Student: The target is the SGNH hydrolase-type esterase domain-containing protein from Eggerthella.

Target sequence: MTQLGLWSEFFPGCTVINRGIGSDVSEGVLNRLDSVSDCRPDIVFLMIGVNDLATGVPEATTVANVKKIVESLLVSLPDTTIVIQSVLPAEDVDEVAILRLNESYEEIASEYVSVEYLNLHPLFLVDGERNADLYSADGVHLVGAGYETWLNALLDCPAIE

Starting binder: SDFDRRPEKLADKIVAIIMPYPGPDGREAEIYFLDFRPAAENGISPAEAFRRFFRFLAERANQ

Here is the predicted structure of the unmutated complex.
Amino acid sequence: MTQLGLWSEFFPGCTVINRGIGSDVSEGVLNRLDSVSDCRPDIVFLMIGVNDLATGVPEATTVANVKKIVESLLVSLPDTTIVIQSVLPAEDVDEVAILRLNESYEEIASEYVSVEYLNLHPLFLVDGERNADLYSADGVHLVGAGYETWLNALLDCPAIE
Amino acid sequence: SDFDRRPEKLADKIVAIIMPYPGPDGREAEIYFLDFRPAAENGISPAEAFRRFFRFLAERANQ
């Protein structure tokens, strides 16, 4: 999927490869896990589920898919650390449903020694509500300040340190 | 001074980031692989390379 070899030329401190998955929901990631495992990553940061909720995929289905993703990666990549990242707040997505997914994701992580949970969600709130300053006008995609918030959390994550 | 040593934890590592946002080619989710093995060769710390990658994402998102 690296149609733009320019990615590696822009980032001399690391080689960057983009491989699209073909779906923004958990089932899509599950069906394309060879795209992840073929590159033999040492650490996998997984964020998925906001679009499952936005499109009406049942929460139980989403949780089952994420668990299957994690289990399959642990089989194919036995030396890899997996970091499940919380689903971020999103406009027009039920916040209570997001919090329930995130509780389930934390529970999945607790089942495996090589799986960690990174709770990003609170970093995207201000006064208990979604911090609109971190998002584009659609309320789902992040702007630069949102990516900066995410970066700072990743740099402090124990899996990287 | 300890900040100068954080890049060592990422040295020789490949990091995959799976995110639910479409990439520049209109695909629905993206996987980015950041291979930090060349970082020391270029004199750029892995943490700085990570920052440059996210800065690129941020700039794209602001367009």

Tutor: All the structures and binding effects here are computed predictions, not measurements.

Student: The first mutant changes the binder's K to R at position 9 and F to E at 56. K9 touches target I160 and E161, and F56 touches target W7 and F11. What happens?

Tutor: It is expected to bind about as well as the starting design, which remains the parent. Both replacements keep those contacts, so position 56 may not need a ring.

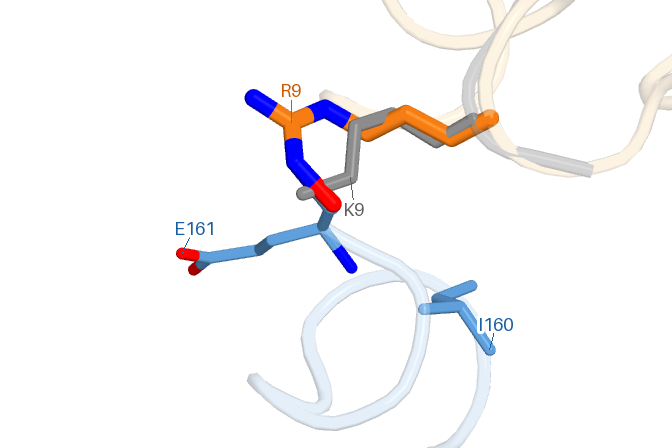
K to R at binder position 9 near I160 and E161, with the old side chain gray, the new one orange and target residues blue. These views use one predicted model apiece and draw its polar contacts as dashes; only those that persist from model to model count as bonds in the text.

Student: What about I to L at position 18, F to L at 33 and P to M at 38? I18 contacts target V29 and L46, F33 a patch including I17, V36 and C39, and P38 meets C14.

Tutor: Predicted binding is much the same, so the parent stays. L18 trades target V29 for V36, L33 retains I17 and C39, and M38 meets P12 and G13. These hydrophobic replacements apparently find comparable places to rest.

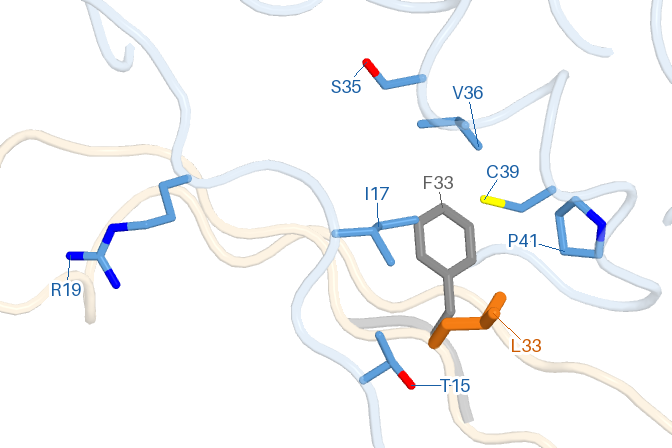
F to L at position 33, near target I17, V36 and C39.

Student: And I to V at position 18 with R to Q at 51? Binder I18 pairs its backbone with target F45 and M47, while R51 lies against target L151 and L155.

Tutor: No real change is expected, and we keep the parent. V18 preserves the pairing and target L46, and Q51 keeps L151. The lost contacts with target V29 and L155 seem dispensable here.

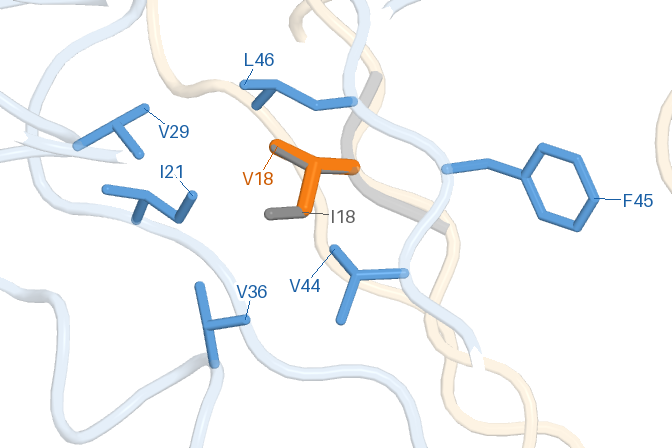
I to V at position 18, beside target V29, F45 and L46.

Student: Take M to F at position 19, L to E at 34 and F to M at 56. The originals touch target W150, C14, and W7 with F11, respectively.

Tutor: This mutant is expected to be a weaker binder and is dropped. F19 and M56 keep their partners, but E34 only grazes the target, and binder P20 and A29 lose backbone hydrogen bonds. Replacing a hydrophobic contact with a charge may hurt, though no mutation is isolated.

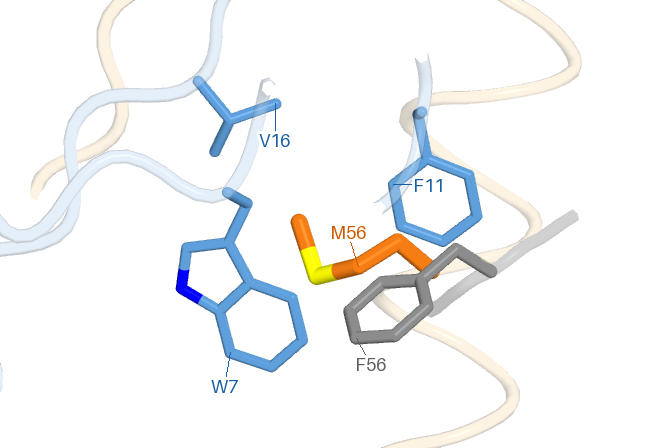
F to M at position 56, beside target W7 and F11.

Student: Suppose we make I to A at position 18, R to N at 27 and I to K at 31. I18 and I31 rest on hydrophobic target residues, including L46 and V36, while R27 has no stable partner.

Tutor: A weaker binder is expected, so the parent stands. The binder shifts, A18 keeps only backbone pairing, and N27 scarcely reaches the target. K31 hydrogen-bonds to target S35 but sits near positively charged R32. Lost packing and repulsion could both contribute.

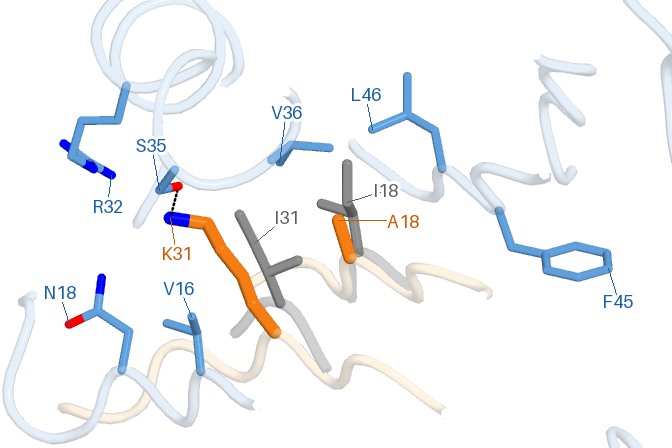
I to K at position 31 and I to A at 18, near target R32, S35 and L46.

Student: What of K to R at position 9 with A to V at 29? K9 touches target I160 and E161, and A29 pairs its backbone with target I21.

Tutor: This is expected to be a stronger binder and becomes the parent. R9 keeps only its packing against E161, while binder V29 retains the pairing and adds packing against target I21, D24 and V29. Valine suits strands and offers more hydrophobic surface. It is the likelier contributor, since R9 appeared earlier without a gain.

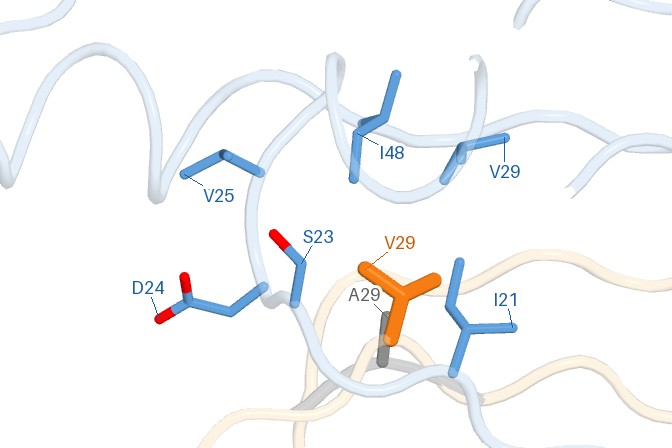
A to V at binder position 29, near target I21, D24 and V29.

Student: Now P to R at position 22, F to R at 33 and F to L at 56? P22 only brushes target H141, F33 covers I17, R19, V36 and C39, and F56 touches W7 and F11.

Tutor: The mutant is expected to be a stronger binder, and all these mutations carry forward. The binder repositions. R22 lies against target H141 and forms a backbone hydrogen bond with it, R33 pairs with T15 while touching I17 and C39, and L56 meets W7 and F10. Replacing proline frees a backbone NH, which may help, but the credit cannot be divided.

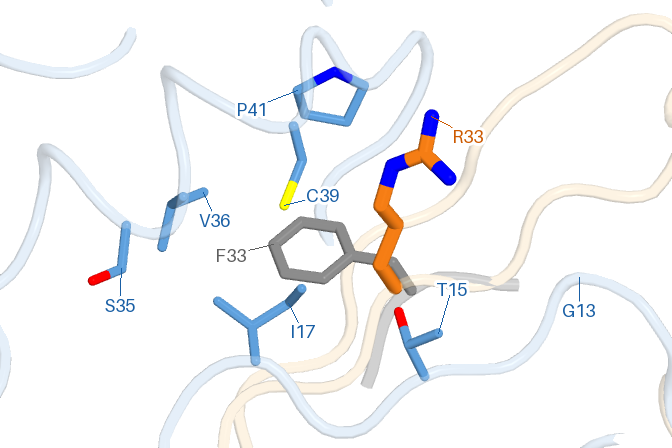
F to R at position 33, near target T15, I17 and C39.

Student: Consider A to F at position 16, F to W at 36 and L to F at 56. A16 touches target P41 and pairs with I43 and F45. F36 meets F11, and L56 meets W7 and F10.

Tutor: It is expected to be a much weaker binder, and we discard it. F16 reaches target V36, C39 and V44 as well, W36 has no lasting contact, and F56 spreads toward Q3 and L4. The added contacts don't explain the drop, though a ring might crowd the paired strands at position 16.

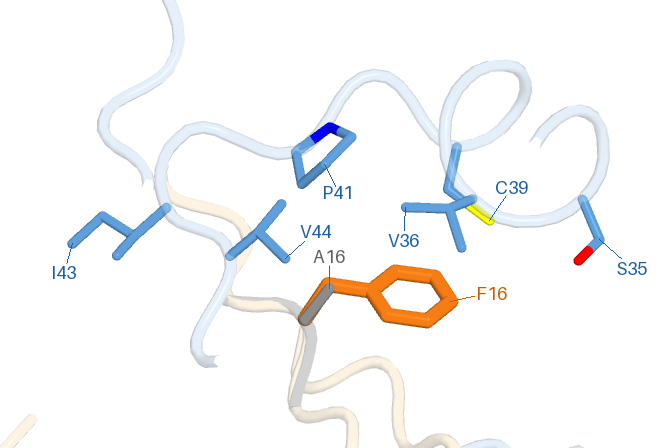
A to F at position 16, among target V36, C39, P41 and V44.

Student: How about R to I at position 5 and E to W at 30? R5 has no regular partner, and E30 forms a salt bridge with target R19.

Tutor: Expected binding is about level, leaving the parent in place. I5 finds target L154 and C157, and W30 lies against V16 and R19. New packing may offset the lost salt bridge.

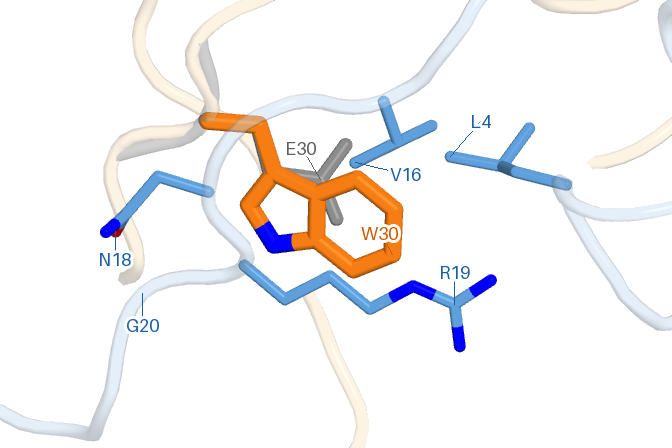
E to W at position 30, beside target V16 and R19.

Student: Next is I to Y at position 44 with F to L at 54. I44 touches target P12, and F54 nestles among Y147, W150, L151 and L154.

Tutor: Here a weaker binder is expected, so neither is kept. Y44 still meets P12, but L54 loses W150 and L154. Leucine may fill that hydrophobic patch less fully than the ring does.

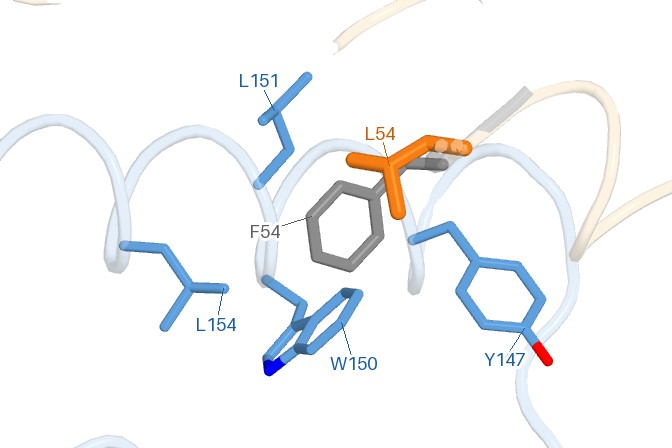
F to L at position 54, among target Y147, W150, L151 and L154.

Student: And R to N at position 5 with I to V at 14? R5 holds no steady contact, while I14 touches target P41 and hydrogen-bonds with D42 and I43.

Tutor: The prediction is essentially unchanged, as is the parent. N5 also has no partner, and V14 keeps those contacts, probably because the hydrogen bonds use its backbone.

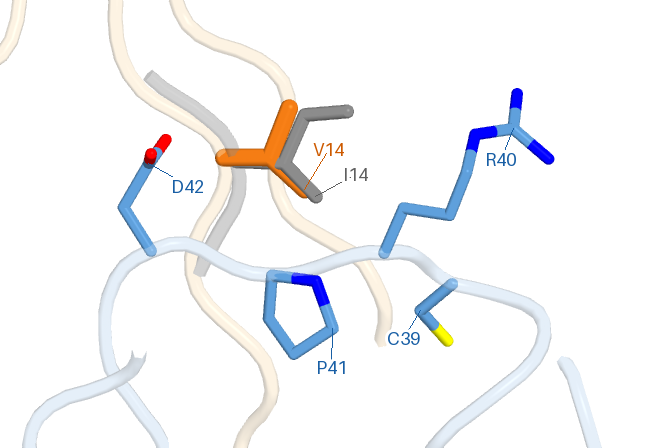
I to V at position 14, beside target P41 and D42.

Student: What follows from E to K at position 28, E to D at 30 and F to Y at 50? E28 contacts target G20, I21 and N51, E30 forms its salt bridge with R19, and F50 touches L151, L154 and L155.

Tutor: It should bind similarly, by prediction, so the parent remains. The binder moves, with K28 meeting target G22, D30 hydrogen-bonding to N18, and Y50 retaining only L151. New contacts elsewhere may compensate.

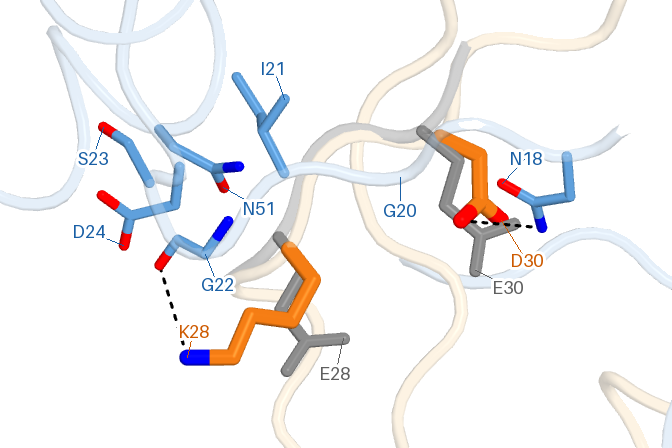
E to K at position 28 and E to D at 30, near target N18, G22 and N51.

Student: Then E to H at position 28 and A to E at 39? E28 lies against target G20 and I21 with a backbone hydrogen bond to N51, and A39 touches F11.

Tutor: Neither a stronger nor a weaker binder is expected, and the parent is retained. H28 reproduces those contacts, suggesting the negative charge is unnecessary. E39 adds a hydrogen bond to target G13's backbone without evident benefit.

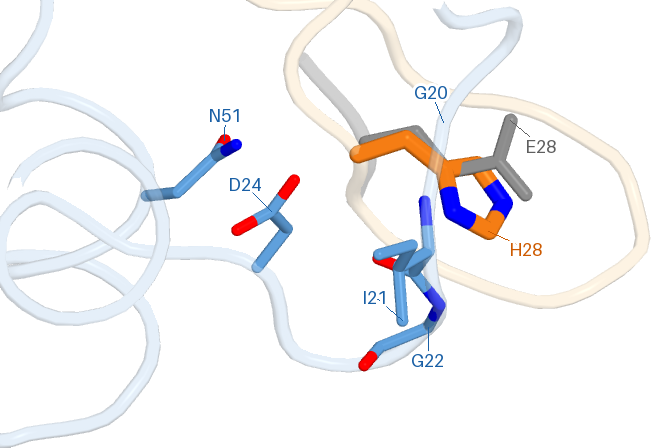
E to H at position 28, near target G20, I21 and N51.

Student: What if we make R to F at position 33 and P to R at 38? R33 touches target I17 and C39, and P38 touches P12 and G13.

Tutor: Predicted binding holds roughly steady, so the parent does too. F33 adds target V36, while R38 loses P12. This suggests arginine at 33 is not essential to the earlier gain.

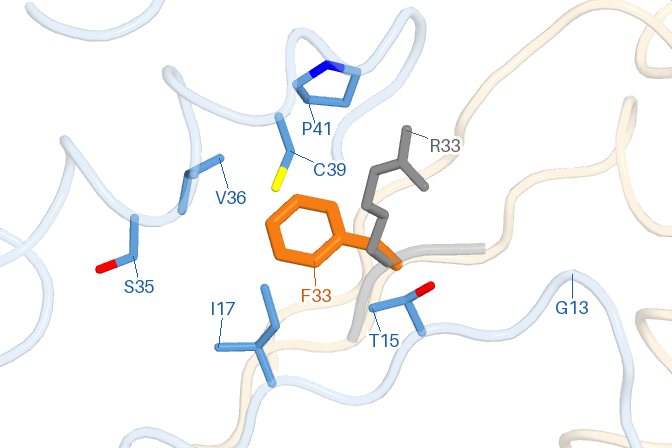
R to F at position 33, near target I17, V36 and C39.

Student: Take R to N at position 33 with F to M at 54. R33 rests on target I17 and C39, and F54 on Y147, W150, L151 and L154.

Tutor: That is expected to be a weaker binder and is set aside. N33 hydrogen-bonds to the backbones of target I17 and S35 but no longer packs against I17. M54 misses L154, as leucine did. Either loss of nonpolar contact could matter.

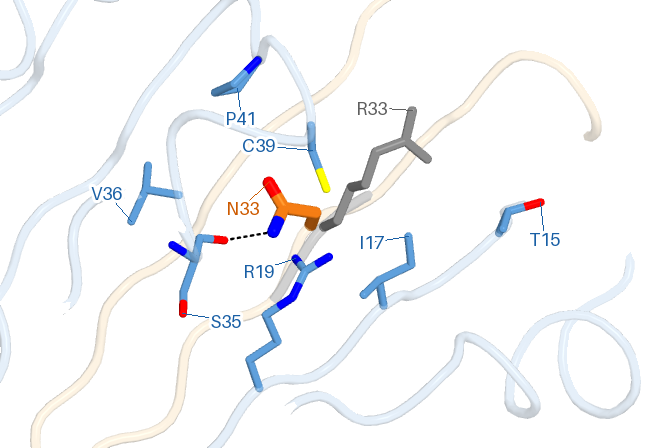
R to N at position 33, near target I17, S35 and C39.

Student: How do P to V at position 20 and F to L at 54 fare? P20 sits against target M47 and V50, and F54 against the patch from Y147 to L154.

Tutor: A much weaker binder is expected, so we stay with the parent. V20 pairs with M47's backbone but packs against target V25, I48 and N51 instead, and L54 again misses L154. The drop exceeds that of the other L54 mutant, hinting that proline's shape matters, although the accompanying mutations differ.

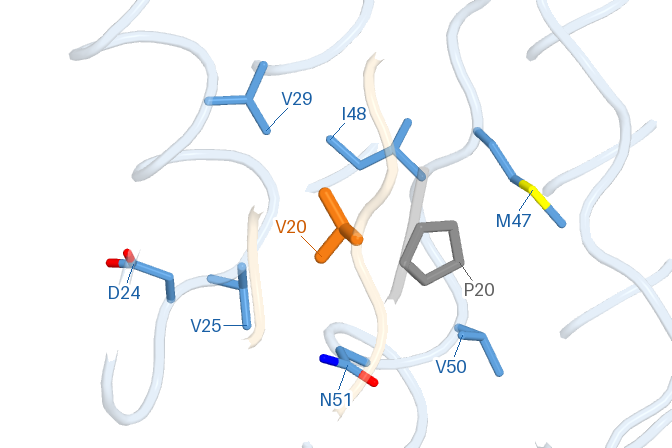
P to V at position 20, near target V25, M47, I48 and V50.

Student: What about R to Y at position 27 and E to S at 28? R27 pairs with target D24 and touches N51 and A54. E28 contacts G20, I21 and N51.

Tutor: This mutant is expected to be a stronger binder and takes over as parent. Y27 keeps those contacts and extends the backbone pairing to target S23, while S28 retains G20 and N51. Binder R51 also gains a salt bridge with target E148. Longer pairing may help, but neither mutation is tested alone.

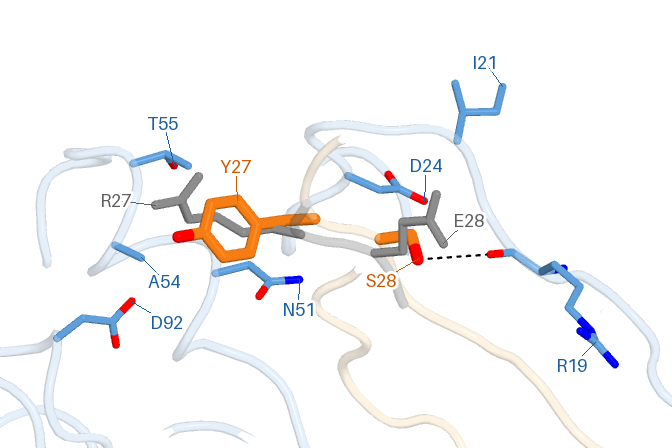
R to Y at position 27 and E to S at 28, near target D24, N51 and A54.

Student: And Y to V at position 32, A to L at 47 and R to H at 52? Y32 touches target W7 and V16, A47 hardly reaches L155, and R52 contacts F10.

Tutor: We expect a weaker binder, so the parent is kept. V32 and L47 only skim the target, and H52 keeps a hydrogen bond to F10's backbone but packs against F11. The binder shifts, and Y27 loses target N51 and A54. Valine may be too short to replace tyrosine's packing.

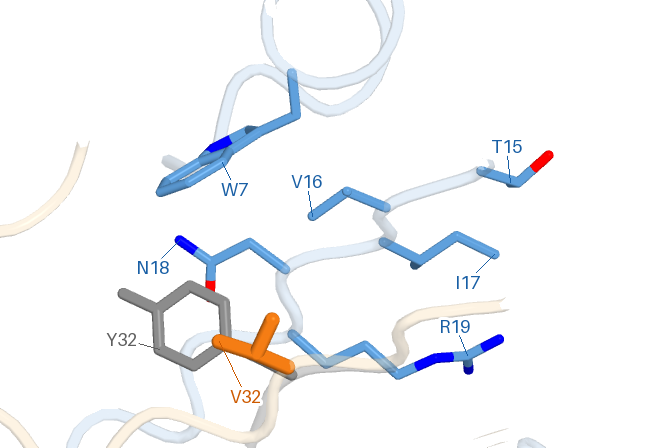
Y to V at position 32, near target W7 and V16.

Student: Which design is best overall?

Tutor: The current parent, carrying R9, R22, Y27, S28, V29, R33 and L56. It is expected to be a much stronger binder than the starting design, with a confidently predicted interface.

Its sequence: SDFDRRPERLADKIVAIIMPYRGPDGYSVEIYRLDFRPAAENGISPAEAFRRFFRLLAERANQ

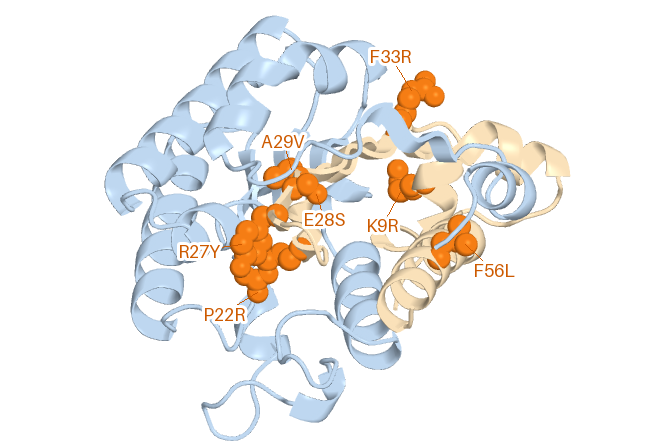
The whole final complex, with the target pale blue, the binder pale orange and side chains that differ from the start as orange spheres.

Student: What does this target want from a binder?

Tutor: The predictions favor backbone pairing supported by hydrophobic packing. Binder positions 14, 16 and 18 pair along target D42 to M47, and positions 27 to 35 run along target G13 to D24. On the first strand, they favor isoleucine or valine at 14, small alanine at 16, a branched hydrophobe at 18, proline at 20 and possibly arginine at 22. On the second, they favor tyrosine with serine at 27 and 28, hydrophobic residues at 29, 31 and 34, a ring at 32, and enough nonpolar length at 33 to cover target I17. In the helix, F54 appears to suit target Y147, W150, L151 and L154, while positions 5, 28, 30 and 38 tolerate variety.

The predictions disfavor mutants with bulk at 16 and 36, alanine at 18, valine at 20 or 32, lysine at 31, asparagine at 33, glutamate at 34 or a nonaromatic residue at 54. These mutations all come in combinations, so each individual preference remains an inference.